# Shaping a Minibinder for a Bacterial AMIN Domain

A tyrosine projects from a strand of the target, a bacterial AMIN domain-containing protein, offering a ring to pack against and a hydroxyl for hydrogen bonding. A 92-residue minibinder lays a helix across it. All structures and binding effects described here are computed predictions, not experimental measurements.

Target sequence: MRSLIFAIFLFLLQGNANAQNLMNAHIRKLQGRKTAVFLDKGIFHNGPVKISSMLSSLRHNYDKSRKRERIVFDFSSDQIPKVYGLISQSEKKIYIDFFNTELKGNVKTSGYSRFVESVNFFPWNDGSVSVELTFKEKIFADLFYLNGPGRLVLDVKGSSVL

Starting binder: MSFEVLSEEEFEELKKIVKEILKNPNAGWNEEWEILDILIAAYGNEEYFEQLLDLLIEAAKSFDERRKFRVLVVLHELSEELGIEFDEEIFE

Folding the sequences together gives this model.
Amino acid sequence: MRSLIFAIFLFLLQGNANAQNLMNAHIRKLQGRKTAVFLDKGIFHNGPVKISSMLSSLRHNYDKSRKRERIVFDFSSDQIPKVYGLISQSEKKIYIDFFNTELKGNVKTSGYSRFVESVNFFPWNDGSVSVELTFKEKIFADLFYLNGPGRLVLDVKGSSVL
Amino acid sequence: MSFEVLSEEEFEELKKIVKEILKNPNAGWNEEWEILDILIAAYGNEEYFEQLLDLLIEAAKSFDERRKFRVLVVLHELSEELGIEFDEEIFE
């Protein structure tokens, strides 16, 4: 088996090995528990997952003492479906694509949001659901999943309350 | 690992499909997955594979962030499927 080195930008600074390390720092595999590592940009995913599910609700909870908002996506399955997402610092957005996932017809949104300006849900005919979170300010996010049932969790801190 | 060998005619048809997808402003995940499948199909011929990959990367330089994100996902899936790594920044 042969592999090509996957390299990313800033090649001018160092060799391919360093460019590869920068790319790996921008693509993160989700963990099954909070990591306390807050990211302001990059791609996240949960690896090869072949699960059909339904996105049924989105919940917000702002913890004033921690100055942290927890955003939870609830799924009908025991594990979360396949996901790819992007944290866009420049746009103050998080884009999330769930695959093999239906959007519940009356998806519930509940709780108090401190940092979210808007949430948009886009079900597609290809069997995916896109979610676009727009934030009021630049944010940092710790992202992880939980099982039983599947939940994607985003712990968000605003840059203004650092 | 077993890859079909494309004829030149087959390759030219697949290349046309890729070009049409890349020009389509309304392309979504189905179209991105089709590009992935085409790249995998072309992998058995290094020249064909490199030409298609170059088309994708070059077009993506002008994409907005959302569409560049989808291309990065395709490249990540390609690397997982074929066991390859890319040597340099895709969208400098």
């Amino acid at each position: 088996m042969r592999s090509l080195i996957f390299a990313i930008f800033l090649f001018l600074l160092q060799g391919n090995a360093n460019a590869q390390n920068l790319m790996n720092a921008h693509i993160r595999k989700l963990q099954g528990r909070k990591t306390a590592v807050f990211l302001d940009k990059g791609i996240f995913h949960n690896g090869p997952v072949k699960i059909s599910s339904m996105l049924s609700s989105l919940r917000h909870n702002y913890d004033k003492s921690r100055k942290r908002e927890r955003i939870v996506f609830d799924f009908s399955s025991d594990q979360i479906p396949k996901v790819y997402g992007l944290i866009s610092q420049s746009e103050k957005k998080i884009y999330i694509d769930f695959f093999n996932t239906e959007l519940k017809g009356n998806v519930k949104t509940s709780g108090y949001s401190r940092f979210v300006e808007s949430v948009n849900f886009f079900p597609w005919n290809d069997g995916s659901v896109s979610v676009e979170l727009t934030f009021k300010e630049k944010i940092f996010a710790d992202l992880f999943y939980l099982n039983g049932p599947g939940r994607l969790v985003l712990d968000v801190k605003g840059s203004s309350v650092l | 690992m077993s890859f079909e060998v494309l004829s030149e005619e087959e390759f030219e048809e697949l290349k046309k499909i890729v070009k049409e997808i890349l020009k389509n402003p309304n392309a979504g995940w189905n179209e991105e997955w089709e590009i992935l499948d085409i790249l995998i199909a072309a992998y058995g011929n290094e020249e064909y594979f490199e030409q298609l990959l170059d088309l994708l990367i070059e077009a993506a330089k002008s994409f907005d962030e959302r569409r560049k994100f989808r291309v990065l996902v395709v490249l990540h899936e390609l690397s997982e499927e074929l066991g390859i790594e890319f040597d340099e920044e895709i969208f400098e």

That tyrosine, target Tyr84, meets Phe69, Val73, His76 and Glu77 of binder helix 4, while helix 2 reaches target Asp97 and Phe99. Every change is made in the binder, and each variant is compared with the template, the best design so far.

## 1. Positions 29 and 61

Changing Trp29 to Tyr and Lys61 to Arg seems to enhance predicted affinity. In helix 2, Tyr29 preserves the hydrogen bond to target Asp97 and the packing against Asp97 and Phe99, adding a backbone hydrogen bond to Asp126. The binder shifts, and its Arg66 gains a salt bridge to target Glu132. Position 61, in helix 3, makes no lasting contact, so tyrosine is the likelier contributor. Both changes enter the template.

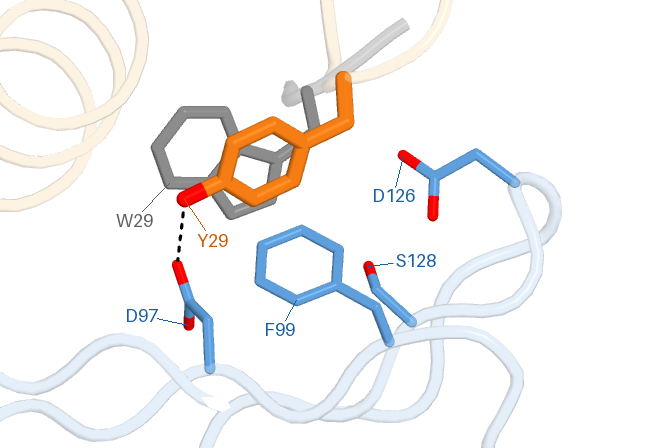
Trp29 to Tyr, with the old side chain gray, the new one orange, and target Asp97, Phe99, Asp126 and Ser128 blue. Dashes in these pictures mark polar contacts in a single prediction; the text goes by what most predictions agree on, which may be fewer bonds.

## 2. Positions 28 and 69

Gly28 to Lys with Phe69 to Tyr, versus the template: predicted binding favors the template. Phe69 lies against target Tyr84, Gly85, Leu86, Tyr95 and Asp97. Tyrosine adds hydrogen bonds to Asp97 and the target backbone but leaves Tyr95, while binder Tyr29 loses target Phe99 and Asp126. Loop residue Lys28 finds no partner. Accommodating the hydroxyl may cost more than it returns.

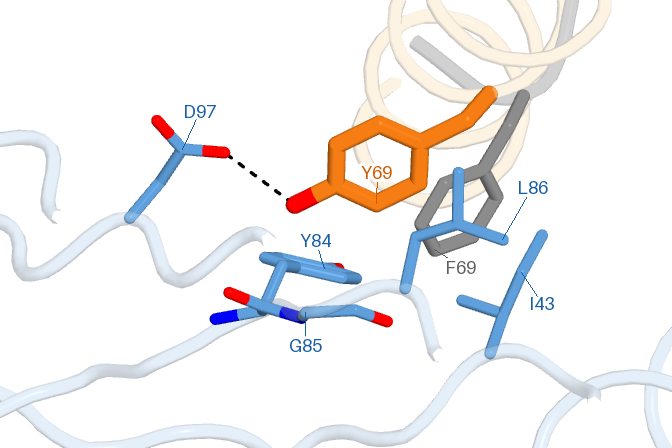
Phe69 to Tyr near target Ile43, Tyr84, Gly85, Leu86 and Asp97, with the old binder overlaid on the new pose.

## 3. Positions 50 and 89

Predicted affinity following Glu50 to Gly and Glu89 to Val turns out essentially unchanged. Neither glutamate, in helix 3 or the terminal loop, holds the target, and Val89 only grazes target Ala19. The template stays.

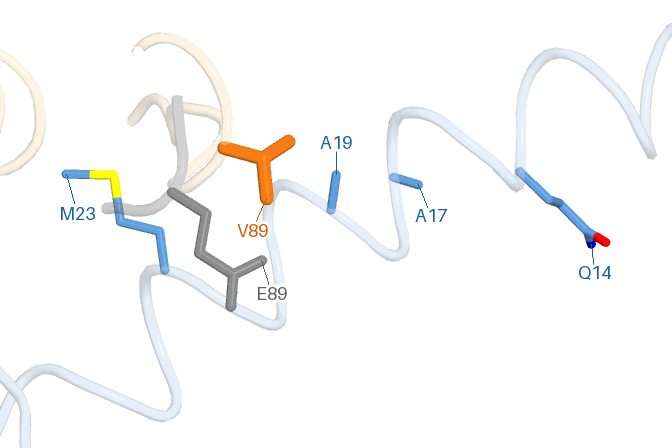
Glu89 to Val beside target Gln14, Ala17, Ala19 and Met23.

## 4. Position 91

According to the structural model, Phe91 to Leu leaves binding about the same. Neither side chain engages the target from this loop position, and the change is not adopted here.

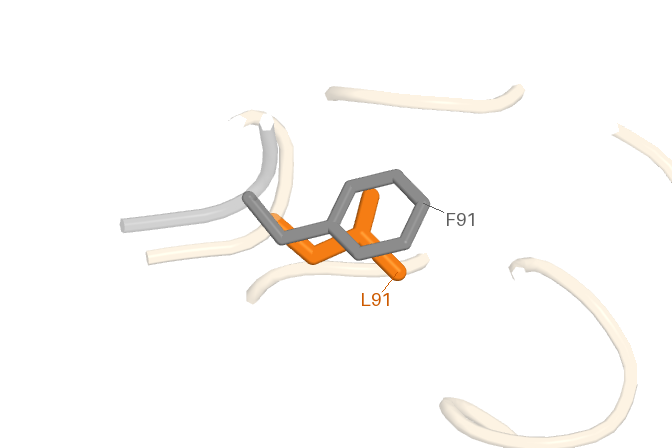
Phe91 to Leu, with no target residue close enough to draw.

## 5. Positions 54 and 69

Asp54 to Pro with Phe69 to Ile amounts to a large predicted setback. The binder can no longer be placed reliably, so its new contacts are unknown. Branched isoleucine may fail to cover the surface that the flat ring occupies. Alternatively, proline may disrupt helix 3, even though Asp54 has no target partner.

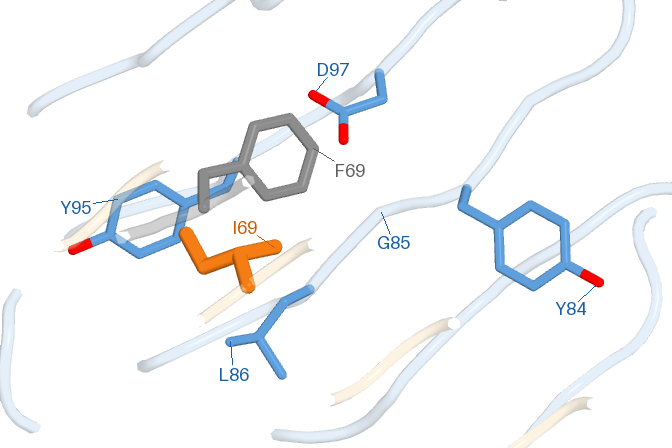
Phe69 to Ile with target Tyr84, Gly85, Leu86, Tyr95 and Asp97.

## 6. Position 88

Glu88 to Ile appears to strengthen computed binding. The loop glutamate skims target His26, Gly42 and Ile43; after the binder shifts, isoleucine merely brushes target Asn24. Removing a charge near a partly nonpolar surface may help, but such faint contacts do not explain the gain. Ile88 joins the template.

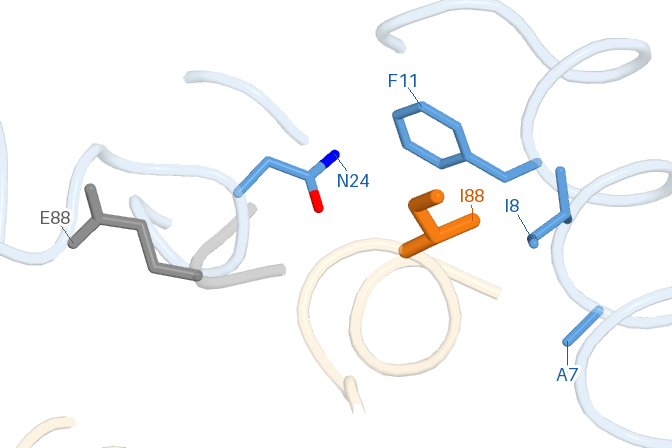
Glu88 to Ile near target Ala7, Ile8, Phe11 and Asn24, with the old binder overlaid on the new pose.

## 7. Positions 46 and 72

Setting Glu46 to Leu and Leu72 to Lys against the template gives the template the predicted advantage. Leu72, in helix 4, rests on target Ile43 and Leu86, whereas lysine keeps only Ile43. A charge probably suits these hydrocarbon side chains poorly. Position 46, in helix 3, also loses a glancing contact with target Arg2.

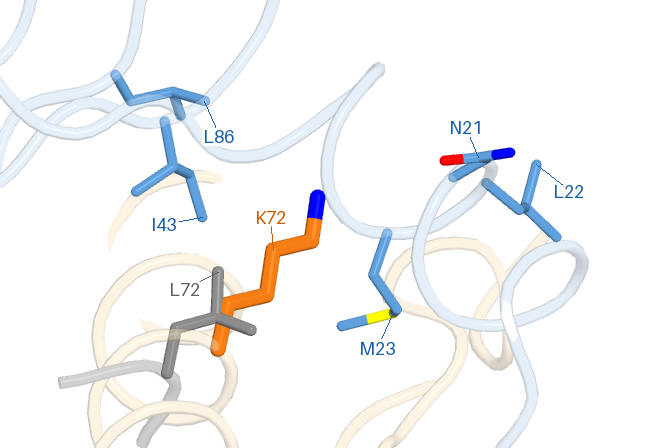
Leu72 to Lys among target Asn21, Leu22, Met23, Ile43 and Leu86.

## 8. Position 29

Modelled affinity following Tyr29 to Trp turns out lower. Tryptophan retains target Asp97 and Phe99 but forfeits the backbone hydrogen bond to Asp126, and binder Phe69 slips off target Tyr95 and Asp97. This reversal isolates the benefit of tyrosine, suggesting that the larger ring seats both helices less well.

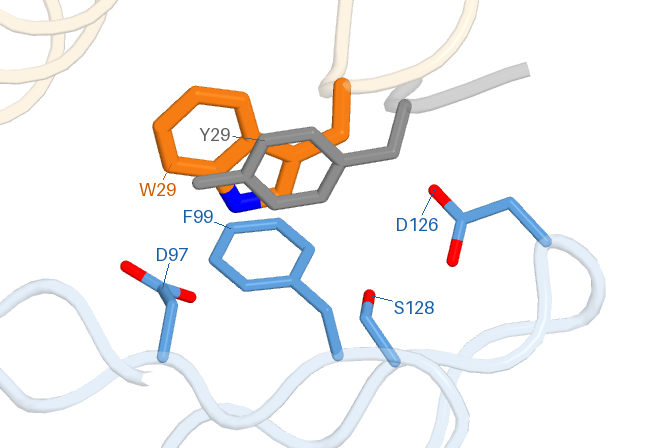
Tyr29 to Trp with target Asp97, Phe99, Asp126 and Ser128.

## 9. Positions 29 and 66

In the model, Tyr29 to Lys with Arg66 to Tyr greatly decreases binding. Lysine forms a salt bridge with target Asp97 but abandons Phe99 and Asp126. In helix 4, Arg66 lies along target Phe122 and Trp124 and pairs with Glu132; its replacement meets only target Tyr95. Arginine's long, positive side chain appears well matched to this aromatic and acidic patch, though either change could drive the loss.

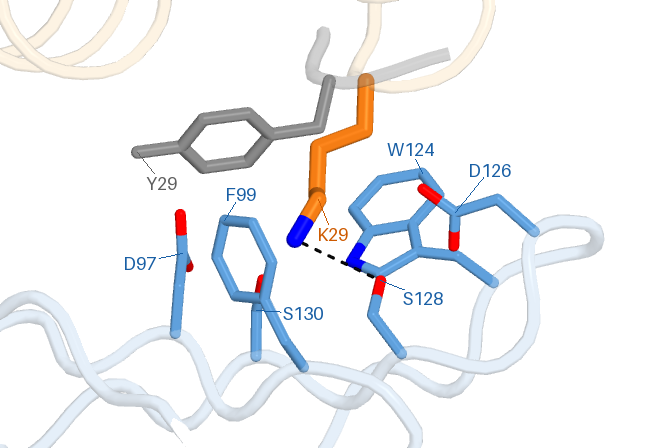
Tyr29 to Lys near target Asp97, Phe99, Trp124 and Ser128, with the old binder overlaid on the new pose.

## 10. Positions 29 and 60

The prediction for Tyr29 to Val with Ala60 to Asn is a major setback. Valine still touches target Asp97 and Phe99 and keeps the backbone bond to Asp126, but its side chain cannot hydrogen bond to Asp97. Position 60, in helix 3, stays off the interface. Both new residues are relatively poor helix formers, which may also matter.

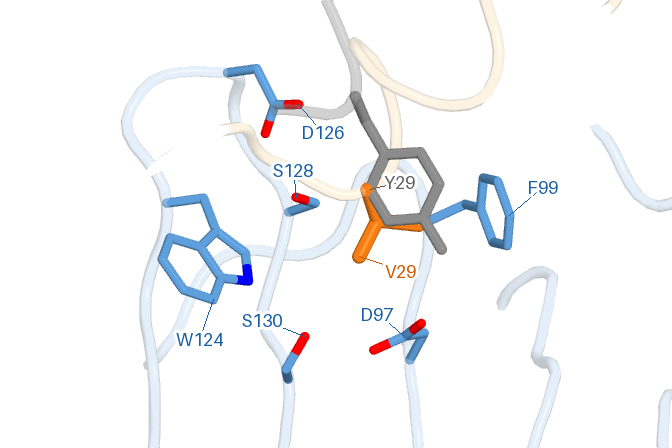
Tyr29 to Val with target Asp97, Phe99, Asp126 and Ser128.

## 11. Positions 88 and 91

Ile88 to Val with Phe91 to Ala seems to diminish predicted affinity. Position 88 trades a faint contact with target Asn24 for one with Met23, and position 91 remains unengaged. Both loop side chains shrink, but the contacts offer no clear explanation.

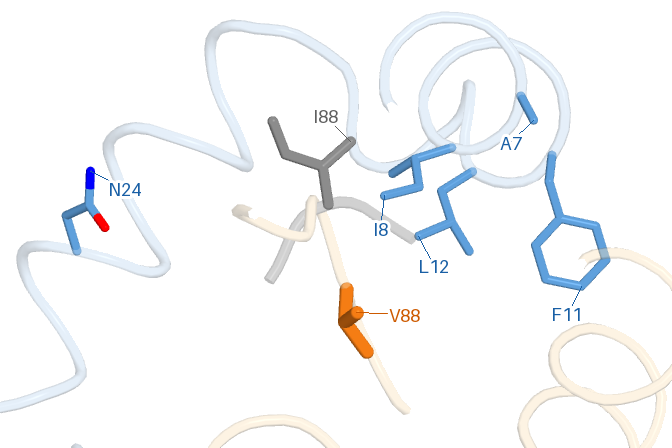
Ile88 to Val beside target Ala7, Ile8, Phe11, Leu12 and Asn24.

## 12. Positions 70 and 77

Arg70 to Tyr with Glu77 to Lys, versus the template: a wide predicted advantage to the template. In helix 4, Arg70 scarcely reaches target Asp97, but Glu77 forms a salt bridge with target Lys82 and a hydrogen bond with Tyr84. The variant has no dependable placement. Repulsion between the two lysines is a plausible cause.

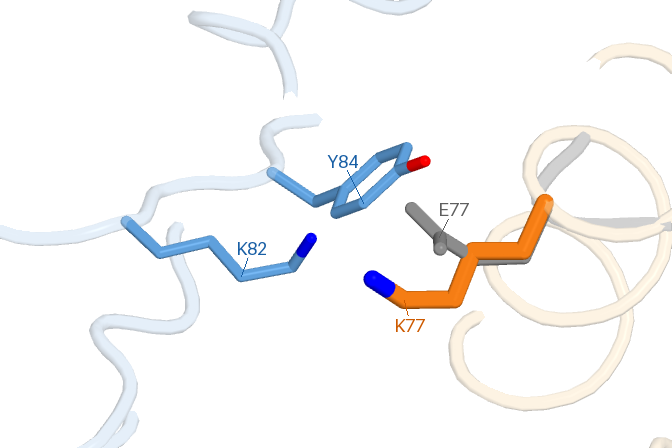
Glu77 to Lys near target Lys82 and Tyr84, with the variant overlaid on the earlier design's pose.

## 13. Positions 77 and 92

Computed affinity after Glu77 to Tyr and Glu92 to Phe comes out far lower. Tyr77 leans on target Lys82 and Phe99 and makes a backbone hydrogen bond with Tyr84, but the salt bridge is gone. Terminal Phe92 finds target His26, while binder Tyr29 loses its bond to target Asp126. The added packing apparently cannot repay the lost polar interactions.

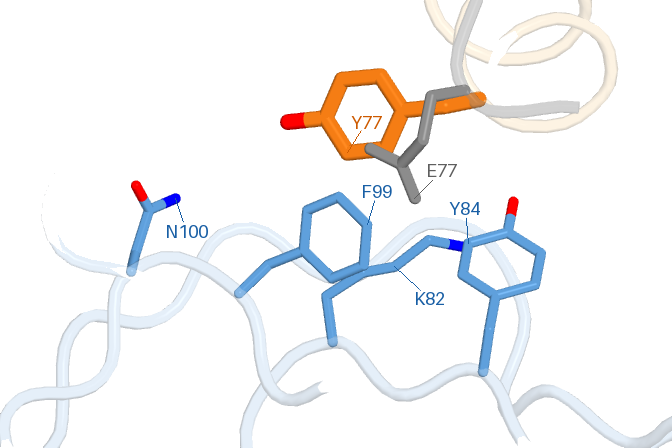
Glu77 to Tyr near target Lys82, Tyr84, Phe99 and Asn100, with the old binder overlaid on the new pose.

## 14. Positions 53 and 91

According to the model, Leu53 to Tyr with Phe91 to Leu increases binding. Neither position holds the target before or after. Instead the binder shifts, so that its Glu47, in helix 3, pairs with target Arg2 and its loop residue Phe86 meets target Ile27. Leu91 alone is neutral in variant 4, suggesting an indirect effect of Tyr53, also in helix 3, or of the combination. Both changes enter the template.

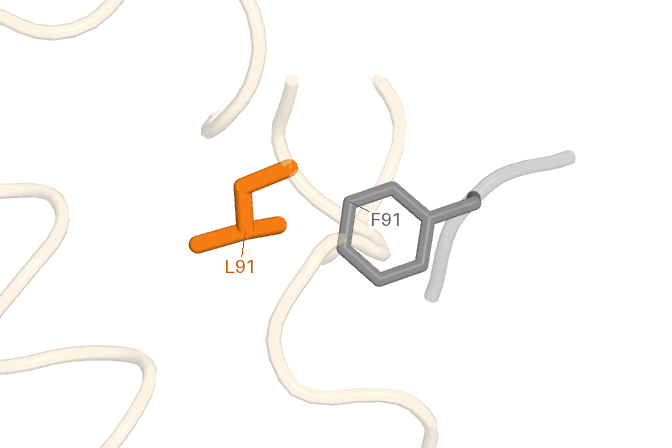
Phe91 to Leu, with the old binder overlaid on the new pose and no target residue close enough to draw.

## 15. Positions 43 and 46

Tyr43 to Phe with Glu46 to Asn is roughly neutral in the prediction. Position 43, in helix 2, has no target partner either way. Asn46 gives up glutamate's contacts with target Ser3 and Phe6, and binder Glu47 releases target Arg2. These contacts thus seem dispensable, which cautions against crediting that salt bridge for the previous gain. The template stays.

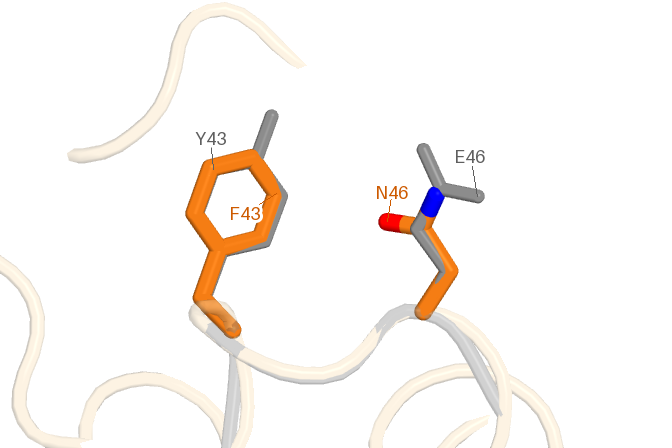
Glu46 to Asn and Tyr43 to Phe, with the old binder overlaid on the new pose and no target residue close enough to draw.

## 16. Positions 33 and 50

Trp33 to Gly with Glu50 to Tyr appears to weaken modelled binding sharply. Glycine removes the ring resting on target Phe99 and may loosen helix 2, while position 50 loses only a light touch on target Ile5. Elsewhere, binder Tyr29 loses its bond to target Asp126, and binder Arg66 leaves target Phe122 and Trp124. The tryptophan may therefore support neighboring contacts.

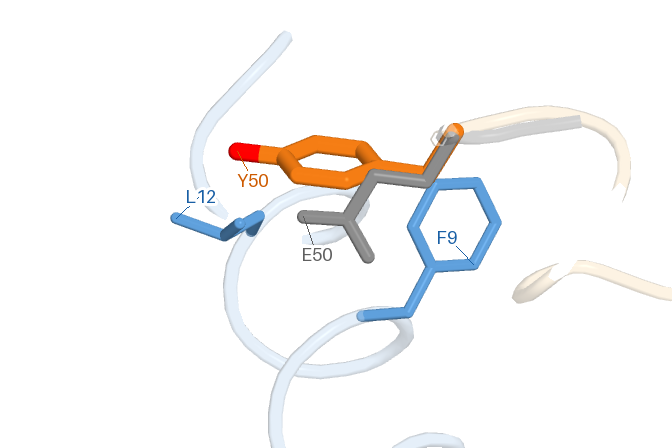
Glu50 to Tyr near target Phe9 and Leu12, with the old binder overlaid on the new pose.

## 17. Positions 73 and 77

Comparing Val73 to Ala plus Glu77 to Asp with the template, predicted binding strongly favors the template. Both original residues press against target Tyr84, and shortening them leaves no reliable complex. Aspartate keeps the charge but may not reach target Lys82 and Tyr84, while alanine may leave a gap beside the ring.

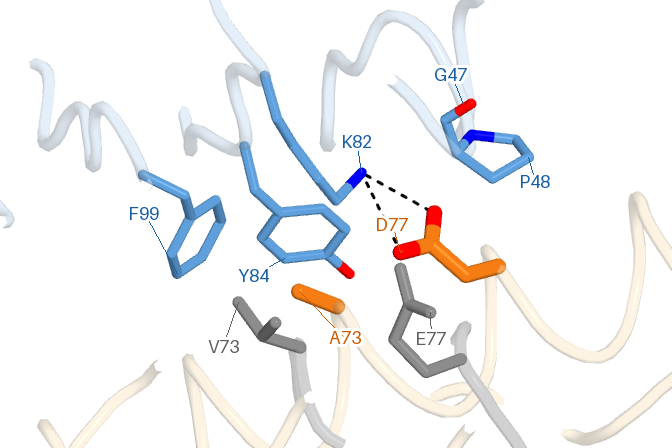
Glu77 to Asp and Val73 to Ala with target Gly47, Pro48, Lys82, Tyr84 and Phe99.

## 18. Positions 29 and 85

Predicted affinity following Tyr29 to Ile and Glu85 to Leu turns out much lower. Like valine, isoleucine packs against target Asp97 and Phe99 and retains the Asp126 backbone bond, but lacks the hydrogen bond to Asp97. Binder Arg66 also loses a salt bridge to that aspartate. In the loop, Leu85 touches target Asn16 and Gln20 without glutamate's hydrogen bond to Gln20, so either change may be costly.

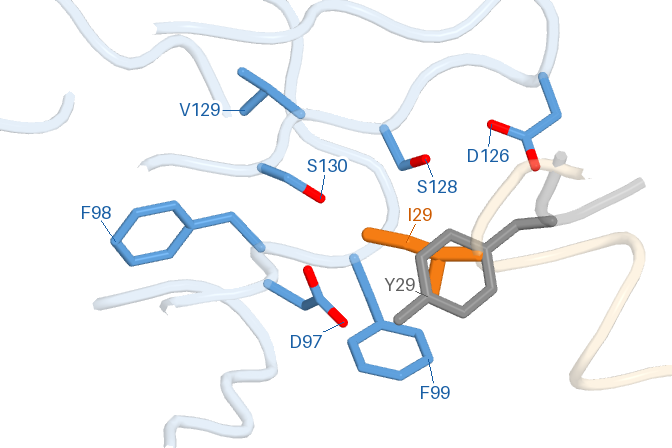
Tyr29 to Ile with target Asp97, Phe99, Asp126 and Ser128.

## What the target asks of a binder

Variant 14 is the best design overall, with far better predicted binding than the start. It carries Trp29 to Tyr, Leu53 to Tyr, Lys61 to Arg, Glu88 to Ile and Phe91 to Leu.

Final binder: MSFEVLSEEEFEELKKIVKEILKNPNAGYNEEWEILDILIAAYGNEEYFEQLYDLLIEAARSFDERRKFRVLVVLHELSEELGIEFDIEILE

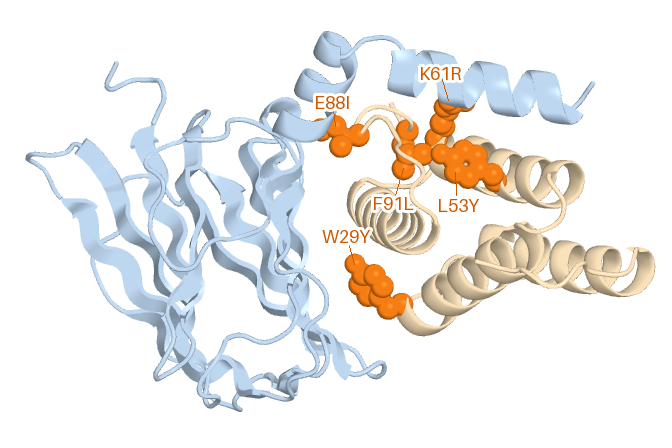
The final complex, with the target pale blue, the binder pale orange, and side chains that differ from the start as orange spheres.

The predictions favor a helix that surrounds target Tyr84 and its neighbors with a flat nonpolar ring at binder position 69, aliphatic side chains at 72 and 73, and a glutamate at 77 that reaches target Lys82. Binder His76 also hydrogen bonds to that tyrosine, although no variant tests it.

Around target Asp97 and Phe99, they favor a large aromatic residue at binder position 33, arginine at 66 to pair with target Asp97 and Glu132, and tyrosine at 29. Of the residues tried at 29, only tyrosine combines the hydrogen bonds to target Asp97 and Asp126. In the loop, isoleucine is preferred at 88, where it ultimately packs against target His26, Ile27 and Ile43.

The predictions discourage charge at binder position 72, a hydroxyl or branched aliphatic residue at 69, shortening at 73 and 77, loss of the negative charge at 77, glycine at 33 and proline within helix 3. Because these warnings come from paired changes, each remains an inference about the individual position.